# Reading a nanobody's interface with the thioesterase THEM4

On the bacterial acyl-coenzyme A thioesterase THEM4, this nanobody covers a stretch of β-strands and adjoining loops. The surface combines a cluster of acidic side chains, a patch of small and aliphatic residues, and a basic strand leading into a polar loop.

Target sequence: MVEKRFEEIVQRITNPRELRLNNMLDPYFLGADEEEQTSEILFCTQDWERNQRNEIHGGAIASMFDTAMGVTAAAFGTGNVSTADLQVSFIRPFLSGAFIFATQITSIGKTLIRATCVAREKQSGKIVATASGTFVPFKK

Starting nanobody: QLQLVESGGGLVQAGGSMRLSCAASRNVKRYIVGWHRQAPGKQRELVAKIIYDSTTYADSVKGRFTISRDNTKNTVYLQMNSLKVEDTAVYYCAATGLVDNGIYWGQGTQVTVSS

Here is the predicted structure of the unmutated complex.
């Protein structure tokens, strides 16, 4: 039932809709595989995310990676995580449209969860950026 | 690990229709799935692909071919209408993992369009 856990986490971080980063990024859960420990989260580009050249700002993209990997680490972990590190490699500009952030959990330990993520333009399937991150589970 | 099995190929007259099927061993929804073709003496070319609800077509088949997916059957289809002799080729189903970028190929199915 990992899909239900993803839906609950995404709803929690986007509800209520107000001026918080996750609300503003507007992540949408697409699917997950419990056995492979993978997920897909969708982000559609928005005008406030753009830099002065009308491309999606690298900081917004990094925030999308942080959200996608963090939600995934929380879902396969204890439900809550904090980011310990995040590394992003930008390959192609994010122009307009929908982008799929596909996350792989690479390890789950007692204190740390590690993940990688590939961002793809939904229409073409082309990779536009990649990331890795480390997440620390916590309880509220 | 992902296994792909094409079916539905054969001989068809120009102007006719044919539907190819690509049965997947796992949840096909979470892959980029494409149909490729290779005519004798030519390089393999992408014909159509689907990722979730987004579809892409080669210019040579746009308007004549339709890719679709049935998630309950883990099957991707290529509906080919208004077939031309130049559509003659071996058609391959391919799937790309969203996370690992791995490519899985089927064995191919022959489509022959006679004039």

All structures and binding outcomes here are computed predictions, and none comes from an experiment. Numbering is sequential along each chain, with no antibody scheme applied, and residues belong to the binder unless marked as the target's. Each round makes replacements in the incumbent, the best design so far.

## Round 1: R30H + I51V

Is the R30H + I51V variant expected to keep, gain or lose binding?

Result: It is expected to lose a great deal, so the start remains the incumbent. Arg30 in CDR1 forms salt bridges with target Asp33 and Glu40, while Ile51 in CDR2 only grazes the surface around target Ile100. The variant has no reliable modelled position. Losing charge beside two acids may matter, but neither replacement is isolated.

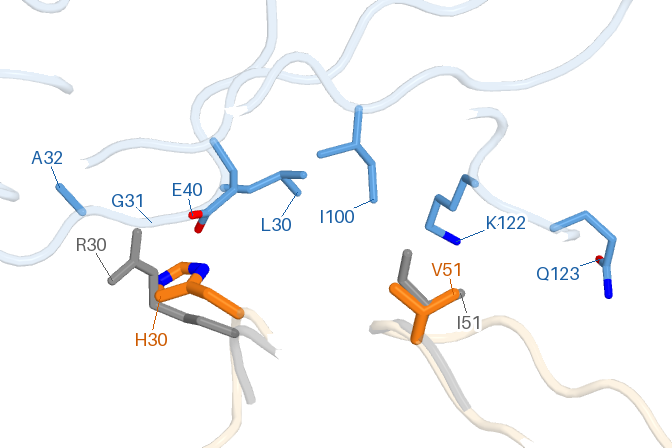
R30H + I51V overlaid on the earlier pose, with old side chains gray, new ones orange and target residues, including Glu40 and Ile100, blue. These views use one predicted model apiece and draw its polar contacts as dashes; the discussion ignores those that don't recur across predictions.

## Round 2: I51F + N101V

Does I51F + N101V compromise recognition of the target?

Result: Yes, predicted recognition suffers, and the incumbent stays. Phe51 fits against target Ile100, Arg120, Lys122 and Gly125, but Val101 in CDR3 cannot make Asn101's hydrogen bond to target Arg120. Thr55 and Thr56 each lose a hydrogen bond to target Gln123. The added packing may not repay these polar losses.

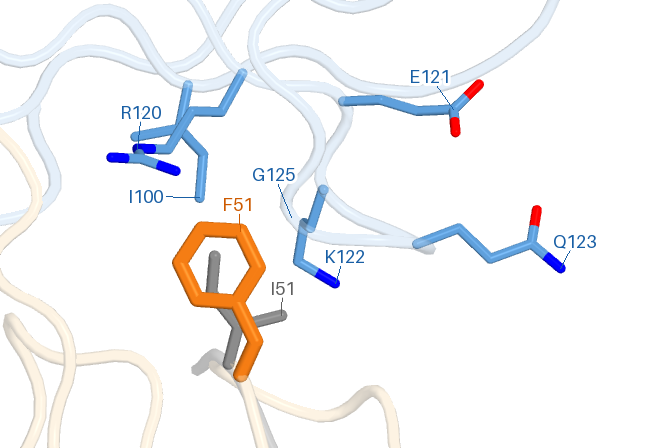
I51F beside target Ile100, Arg120 and Lys122.

## Round 3: T56E + N101D

Following T56E + N101D, how does the binder compare with the incumbent?

Result: It is predicted to bind better, and both replacements carry forward. Asp101 turns the hydrogen bond with target Arg120 into a salt bridge. Glu56 in CDR2 gives up threonine's hydrogen bonds to target Gln123 and merely brushes that loop. The new charge pair is a plausible benefit, though the two effects cannot be separated.

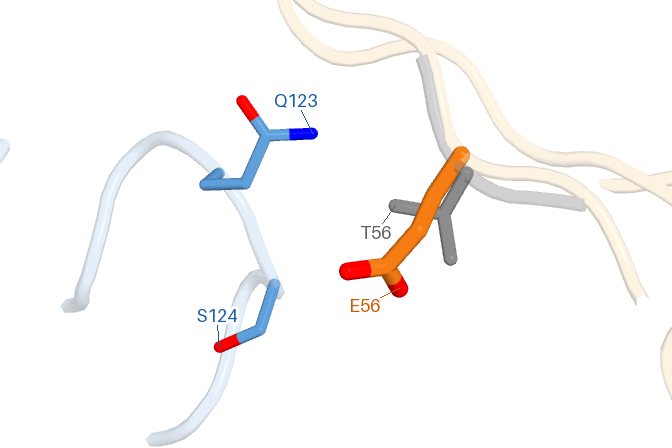
T56E beside target Gln123 and Ser124.

## Round 4: R30H + V99A

Would R30H + V99A bind less well than the incumbent?

Result: Yes, far less well in the prediction, and neither replacement is kept. Arg30 pairs with target Glu40, and Val99 in CDR3 rests on target Thr38, Ala102, Thr103 and Gln104. Alanine would probably fill that patch less completely, but there is no dependable structure to check this against.

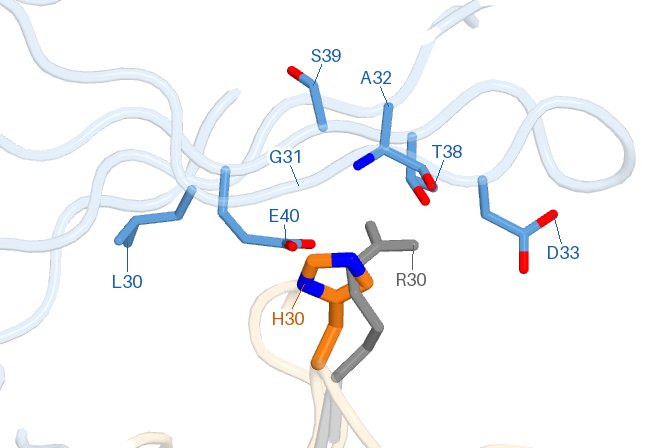
R30H overlaid on the earlier pose, near target Asp33, Thr38 and Glu40.

## Round 5: I51T + T55E

Should we expect I51T + T55E to keep, gain or lose binding?

Result: A large loss is predicted, leaving the incumbent in place. Ile51 lightly touches the target loop around Gln123, and Thr55 bonds to that glutamine through its backbone. The replacements make CDR2 more polar and acidic, and the variant cannot be placed with confidence. The old contacts do not explain so large a loss.

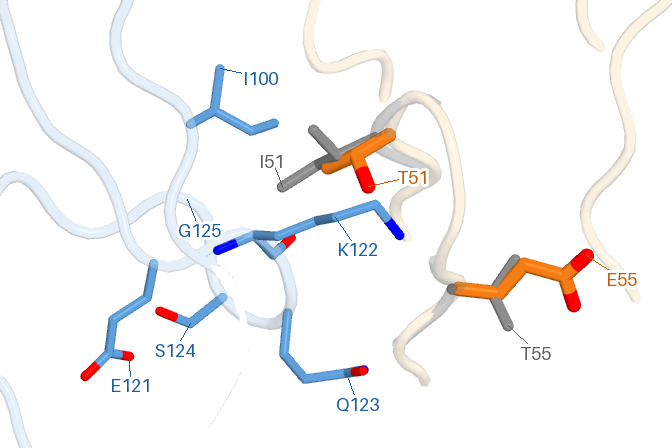
I51T + T55E overlaid on the earlier pose, near target Ile100, Lys122 and Gln123.

## Round 6: I51L + D100S

Does I51L + D100S impair recognition?

Result: No, modelled recognition is about the same, and the incumbent is retained. Leu51 sits more snugly than isoleucine against target Ile100 and Lys122. Ser100 in CDR3 preserves Asp100's backbone hydrogen bond to target Arg120, while Arg30 loses one to the target's Ala32 backbone. These changes may be minor or may cancel.

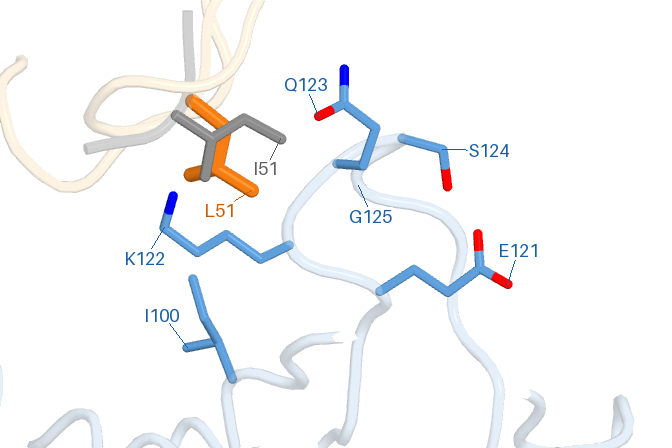
I51L beside target Ile100 and Lys122.

## Round 7: S54R + G97Y

How does binding after S54R + G97Y compare with the incumbent's?

Result: It is predicted to be much worse, and the pair is dropped. Ser54 in CDR2 hydrogen-bonds to target Lys122, and the backbone of Gly97 in CDR3 bonds to target Arg120. No trustworthy arrangement emerges for the variant. Arginine might repel the lysine, or the rigid tyrosine ring might fit poorly.

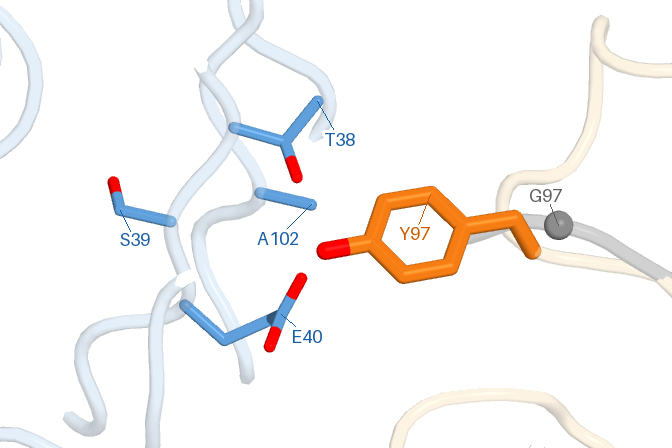
G97Y overlaid on the earlier pose, near target Thr38, Glu40 and Ala102.

## Round 8: K49R + G97E

Would K49R + G97E bind more weakly than the incumbent?

Result: Yes, computed binding is far weaker, so the incumbent stands. Lys49 in CDR2 donates a hydrogen bond to the target's Ser124 backbone, which the broader arginine might not reproduce. Glu97 would bring negative charge near the target's acidic cluster. Both ideas are tentative because the variant's placement is uncertain.

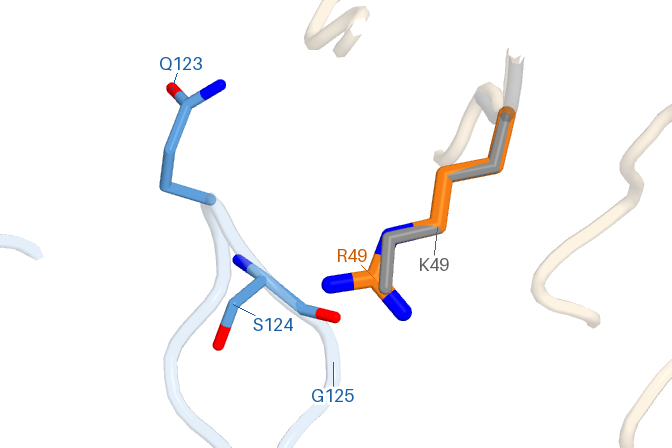
K49R overlaid on the earlier pose, near target Gln123, Ser124 and Gly125.

## Round 9: G97W + V99Q

Is binding likely to be kept, gained or lost with G97W + V99Q?

Result: A severe loss is expected, and neither replacement carries forward. A bulky ring replaces Gly97, whose backbone meets target Arg120, and a longer polar chain replaces Val99 on the patch around target Ala102. Either could disturb the fit of CDR3, but the modelled complex is too uncertain to tell.

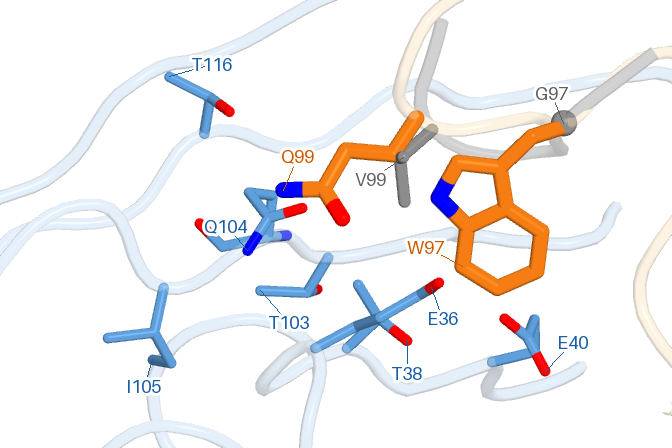
G97W + V99Q overlaid on the earlier pose, near target Glu36, Thr38 and Gln104.

## Round 10: G97R + D100G

Does G97R + D100G compromise recognition?

Result: No, predicted recognition improves, and this variant becomes the incumbent. Arg97 forms a salt bridge with target Glu36 in place of glycine's backbone bond to target Arg120. Gly100 keeps its position's backbone bond to that arginine, while Arg30 loses its bond to target Ala32. Together the replacements make CDR3 more positive, which may suit the nearby acids.

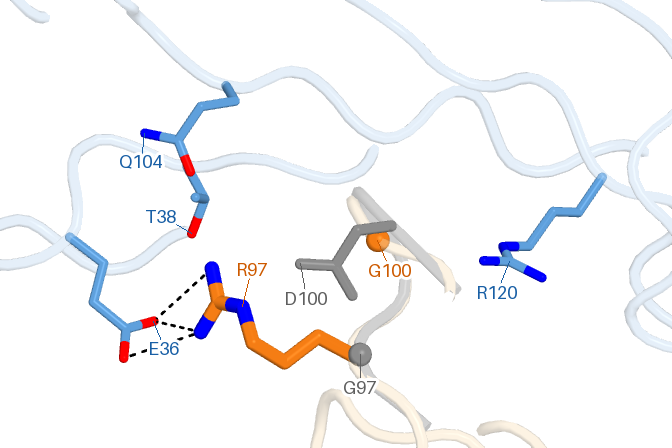
G97R + D100G beside target Glu36, Gln104 and Arg120.

## Round 11: R30H + D101N

Following R30H + D101N, how does the binder fare against the incumbent?

Result: It is predicted to bind better and takes over as incumbent. His30 gives up the salt bridges to target Asp33 and Glu40 but still lies against both, hydrogen-bonding to target Glu40 and the target's Ala32 backbone. Asp101 by now only skims target Arg120, as does Asn101, so restoring asparagine breaks no salt bridge.

Elsewhere, Arg97 gains a backbone bond to target Arg120, Ile32 reaches target Gly125, and Tyr52 shifts its packing from target Ile100 to Glu40. R30H also appears in two poor variants, which suggests that its partner replacement or the surrounding sequence matters.

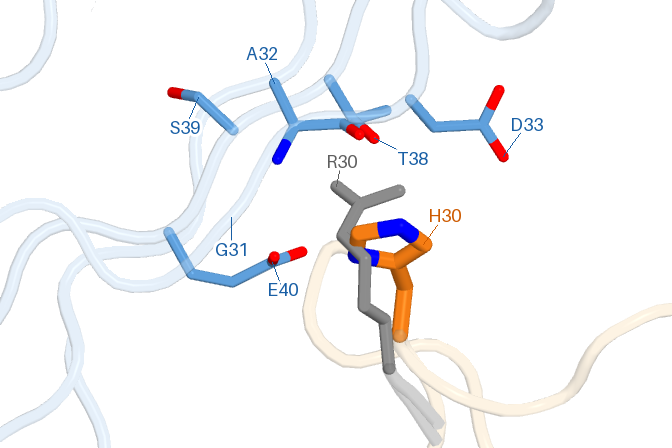
R30H beside target Ala32, Asp33 and Glu40.

## Round 12: Y52F + V99H

Would Y52F + V99H bind less well than the incumbent?

Result: Yes, predicted binding is weaker, and the incumbent stays. Phe52 in CDR2 still lies against target Leu30 and Glu40 but lacks the hydroxyl that bonds to the acid. His99 adds hydrogen bonds to target Glu40 and the target's Ser39 backbone while losing valine's packing with target Gln104. His30 and Leu98 also lose contacts, so the new bonds may come at the expense of the surrounding fit.

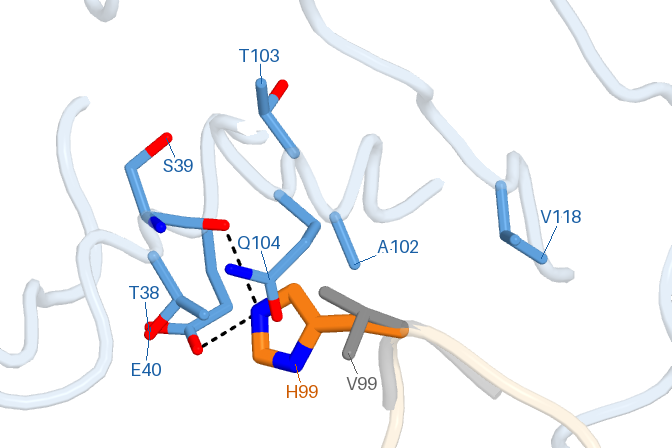
V99H beside target Ser39, Glu40 and Gln104.

## Round 13: L98Y + V99Y

Is L98Y + V99Y expected to keep, gain or lose binding?

Result: It is expected to lose heavily and is set aside. Leu98 in CDR3 leans on target Glu40 and bonds through its backbone to target Arg120, while Val99 covers the patch around target Ala102. Adjacent tyrosines may crowd this space, although no reliable structure shows it.

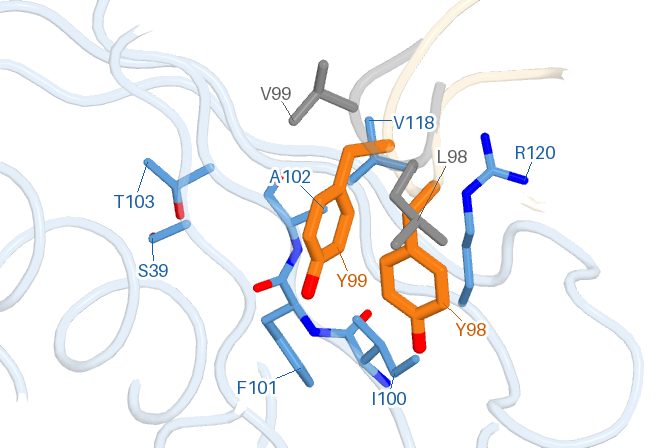
L98Y + V99Y overlaid on the earlier pose, near target Ala102, Val118 and Arg120.

## Round 14: S54R + V99K

Does S54R + V99K weaken recognition?

Result: Yes, predicted recognition falls sharply, and the incumbent holds. Arginine replaces the serine that bonds to target Lys122, and lysine puts a long charged chain where valine covers uncharged target residues. Repulsion and poor packing are both plausible, but the variant's position remains unresolved.

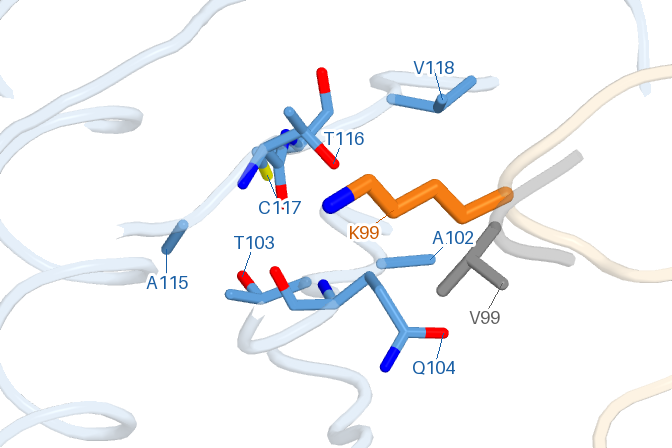
V99K overlaid on the earlier pose, near target Ala102, Gln104 and Val118.

## Round 15: Y52W + R97K

How does the Y52W + R97K variant compare with the incumbent?

Result: Its computed binding is far worse, and it is not adopted. The nanobody shifts, with Trp52 leaving target Leu30 and Glu40 for target Ile100, Arg120 and Lys122. Lys97 keeps the links to target Glu36 and Gln104 but loses the backbone bond to target Arg120. His30 loses contacts with target Ala32 and Asp33. New contacts from Tyr31, Ile51 and Ser54 apparently do not compensate.

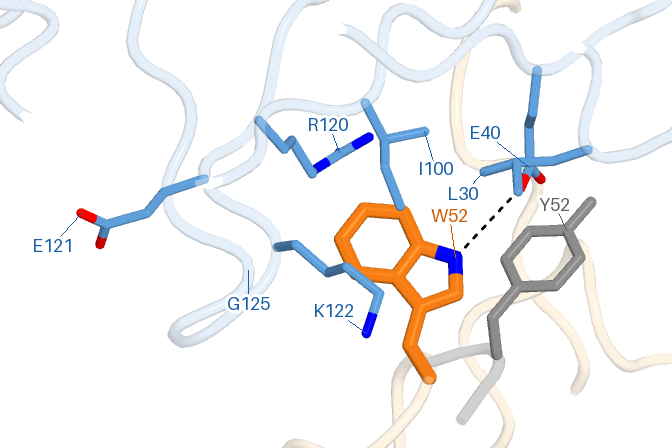
Y52W with target Leu30, Glu40, Ile100, Arg120 and Lys122.

## Round 16: Y52F + S54N

Would Y52F + S54N bind more weakly than the incumbent?

Result: Yes, much more weakly in the prediction, so the incumbent remains. The binder shifts again, and Phe52 moves from target Leu30 and Glu40 to the site Trp52 occupies in the previous round. Asn54 trades serine's bond with target Lys122 for one to the target's Gln123 backbone, and His30 again loses contacts. Tyr52's hydroxyl may help hold the orientation, though phenylalanine causes no such shift in round 12.

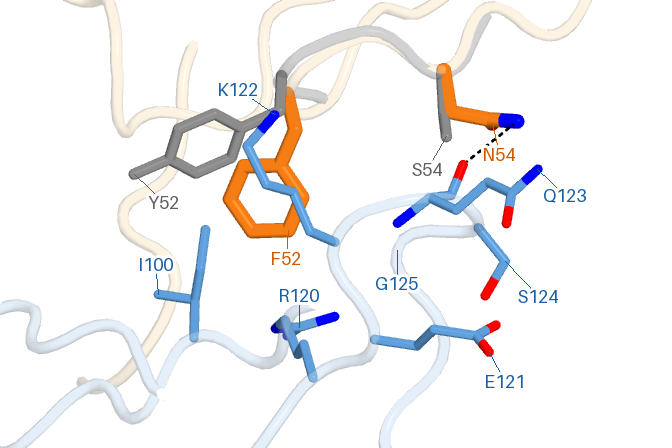
Y52F + S54N, with the old binder overlaid on the new pose, near target Ile100, Lys122 and Gln123.

## What this target wants from a binder

The best design is the round 11 variant, predicted to bind far better than the start and modelled with a confident interface. It carries R30H + T56E + G97R + D100G, with position 101 back to asparagine.

Final nanobody: QLQLVESGGGLVQAGGSMRLSCAASRNVKHYIVGWHRQAPGKQRELVAKIIYDSTEYADSVKGRFTISRDNTKNTVYLQMNSLKVEDTAVYYCAATRLVGNGIYWGQGTQVTVSS

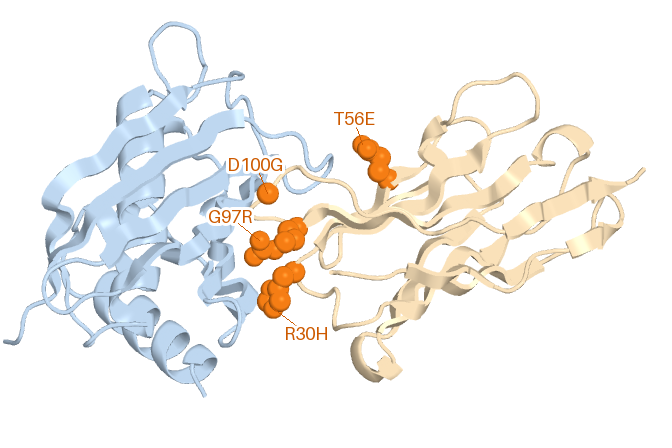
The final complex, with the target pale blue, the binder pale orange and side chains that differ from the start as orange spheres.

Against the target's acids, the predictions favor a mix of positive charges and hydrogen-bonding rings. Arg26 pairs with target Asp33 and Glu36, Lys29 with target Glu3, and Arg97 with target Glu36. His30 and Tyr52 both bond to target Glu40, although histidine fares well in only one of its three settings.

On the strands, they favor aliphatic Leu98 and compact Val99, with the CDR3 backbone bonding to target Arg120 and Ile32 resting against it. Along the target's loop from Lys122 to Ser124, the favored design keeps acidic Asp53, small polar Ser54, and hydrogen bonds from Lys49 and the Thr55 backbone.

The predictions argue against replacing Tyr52 or Val99, enlarging Ser54, or putting an aromatic or acidic residue at binder position 97. Because every replacement comes paired with another, these preferences are inferences from the whole series.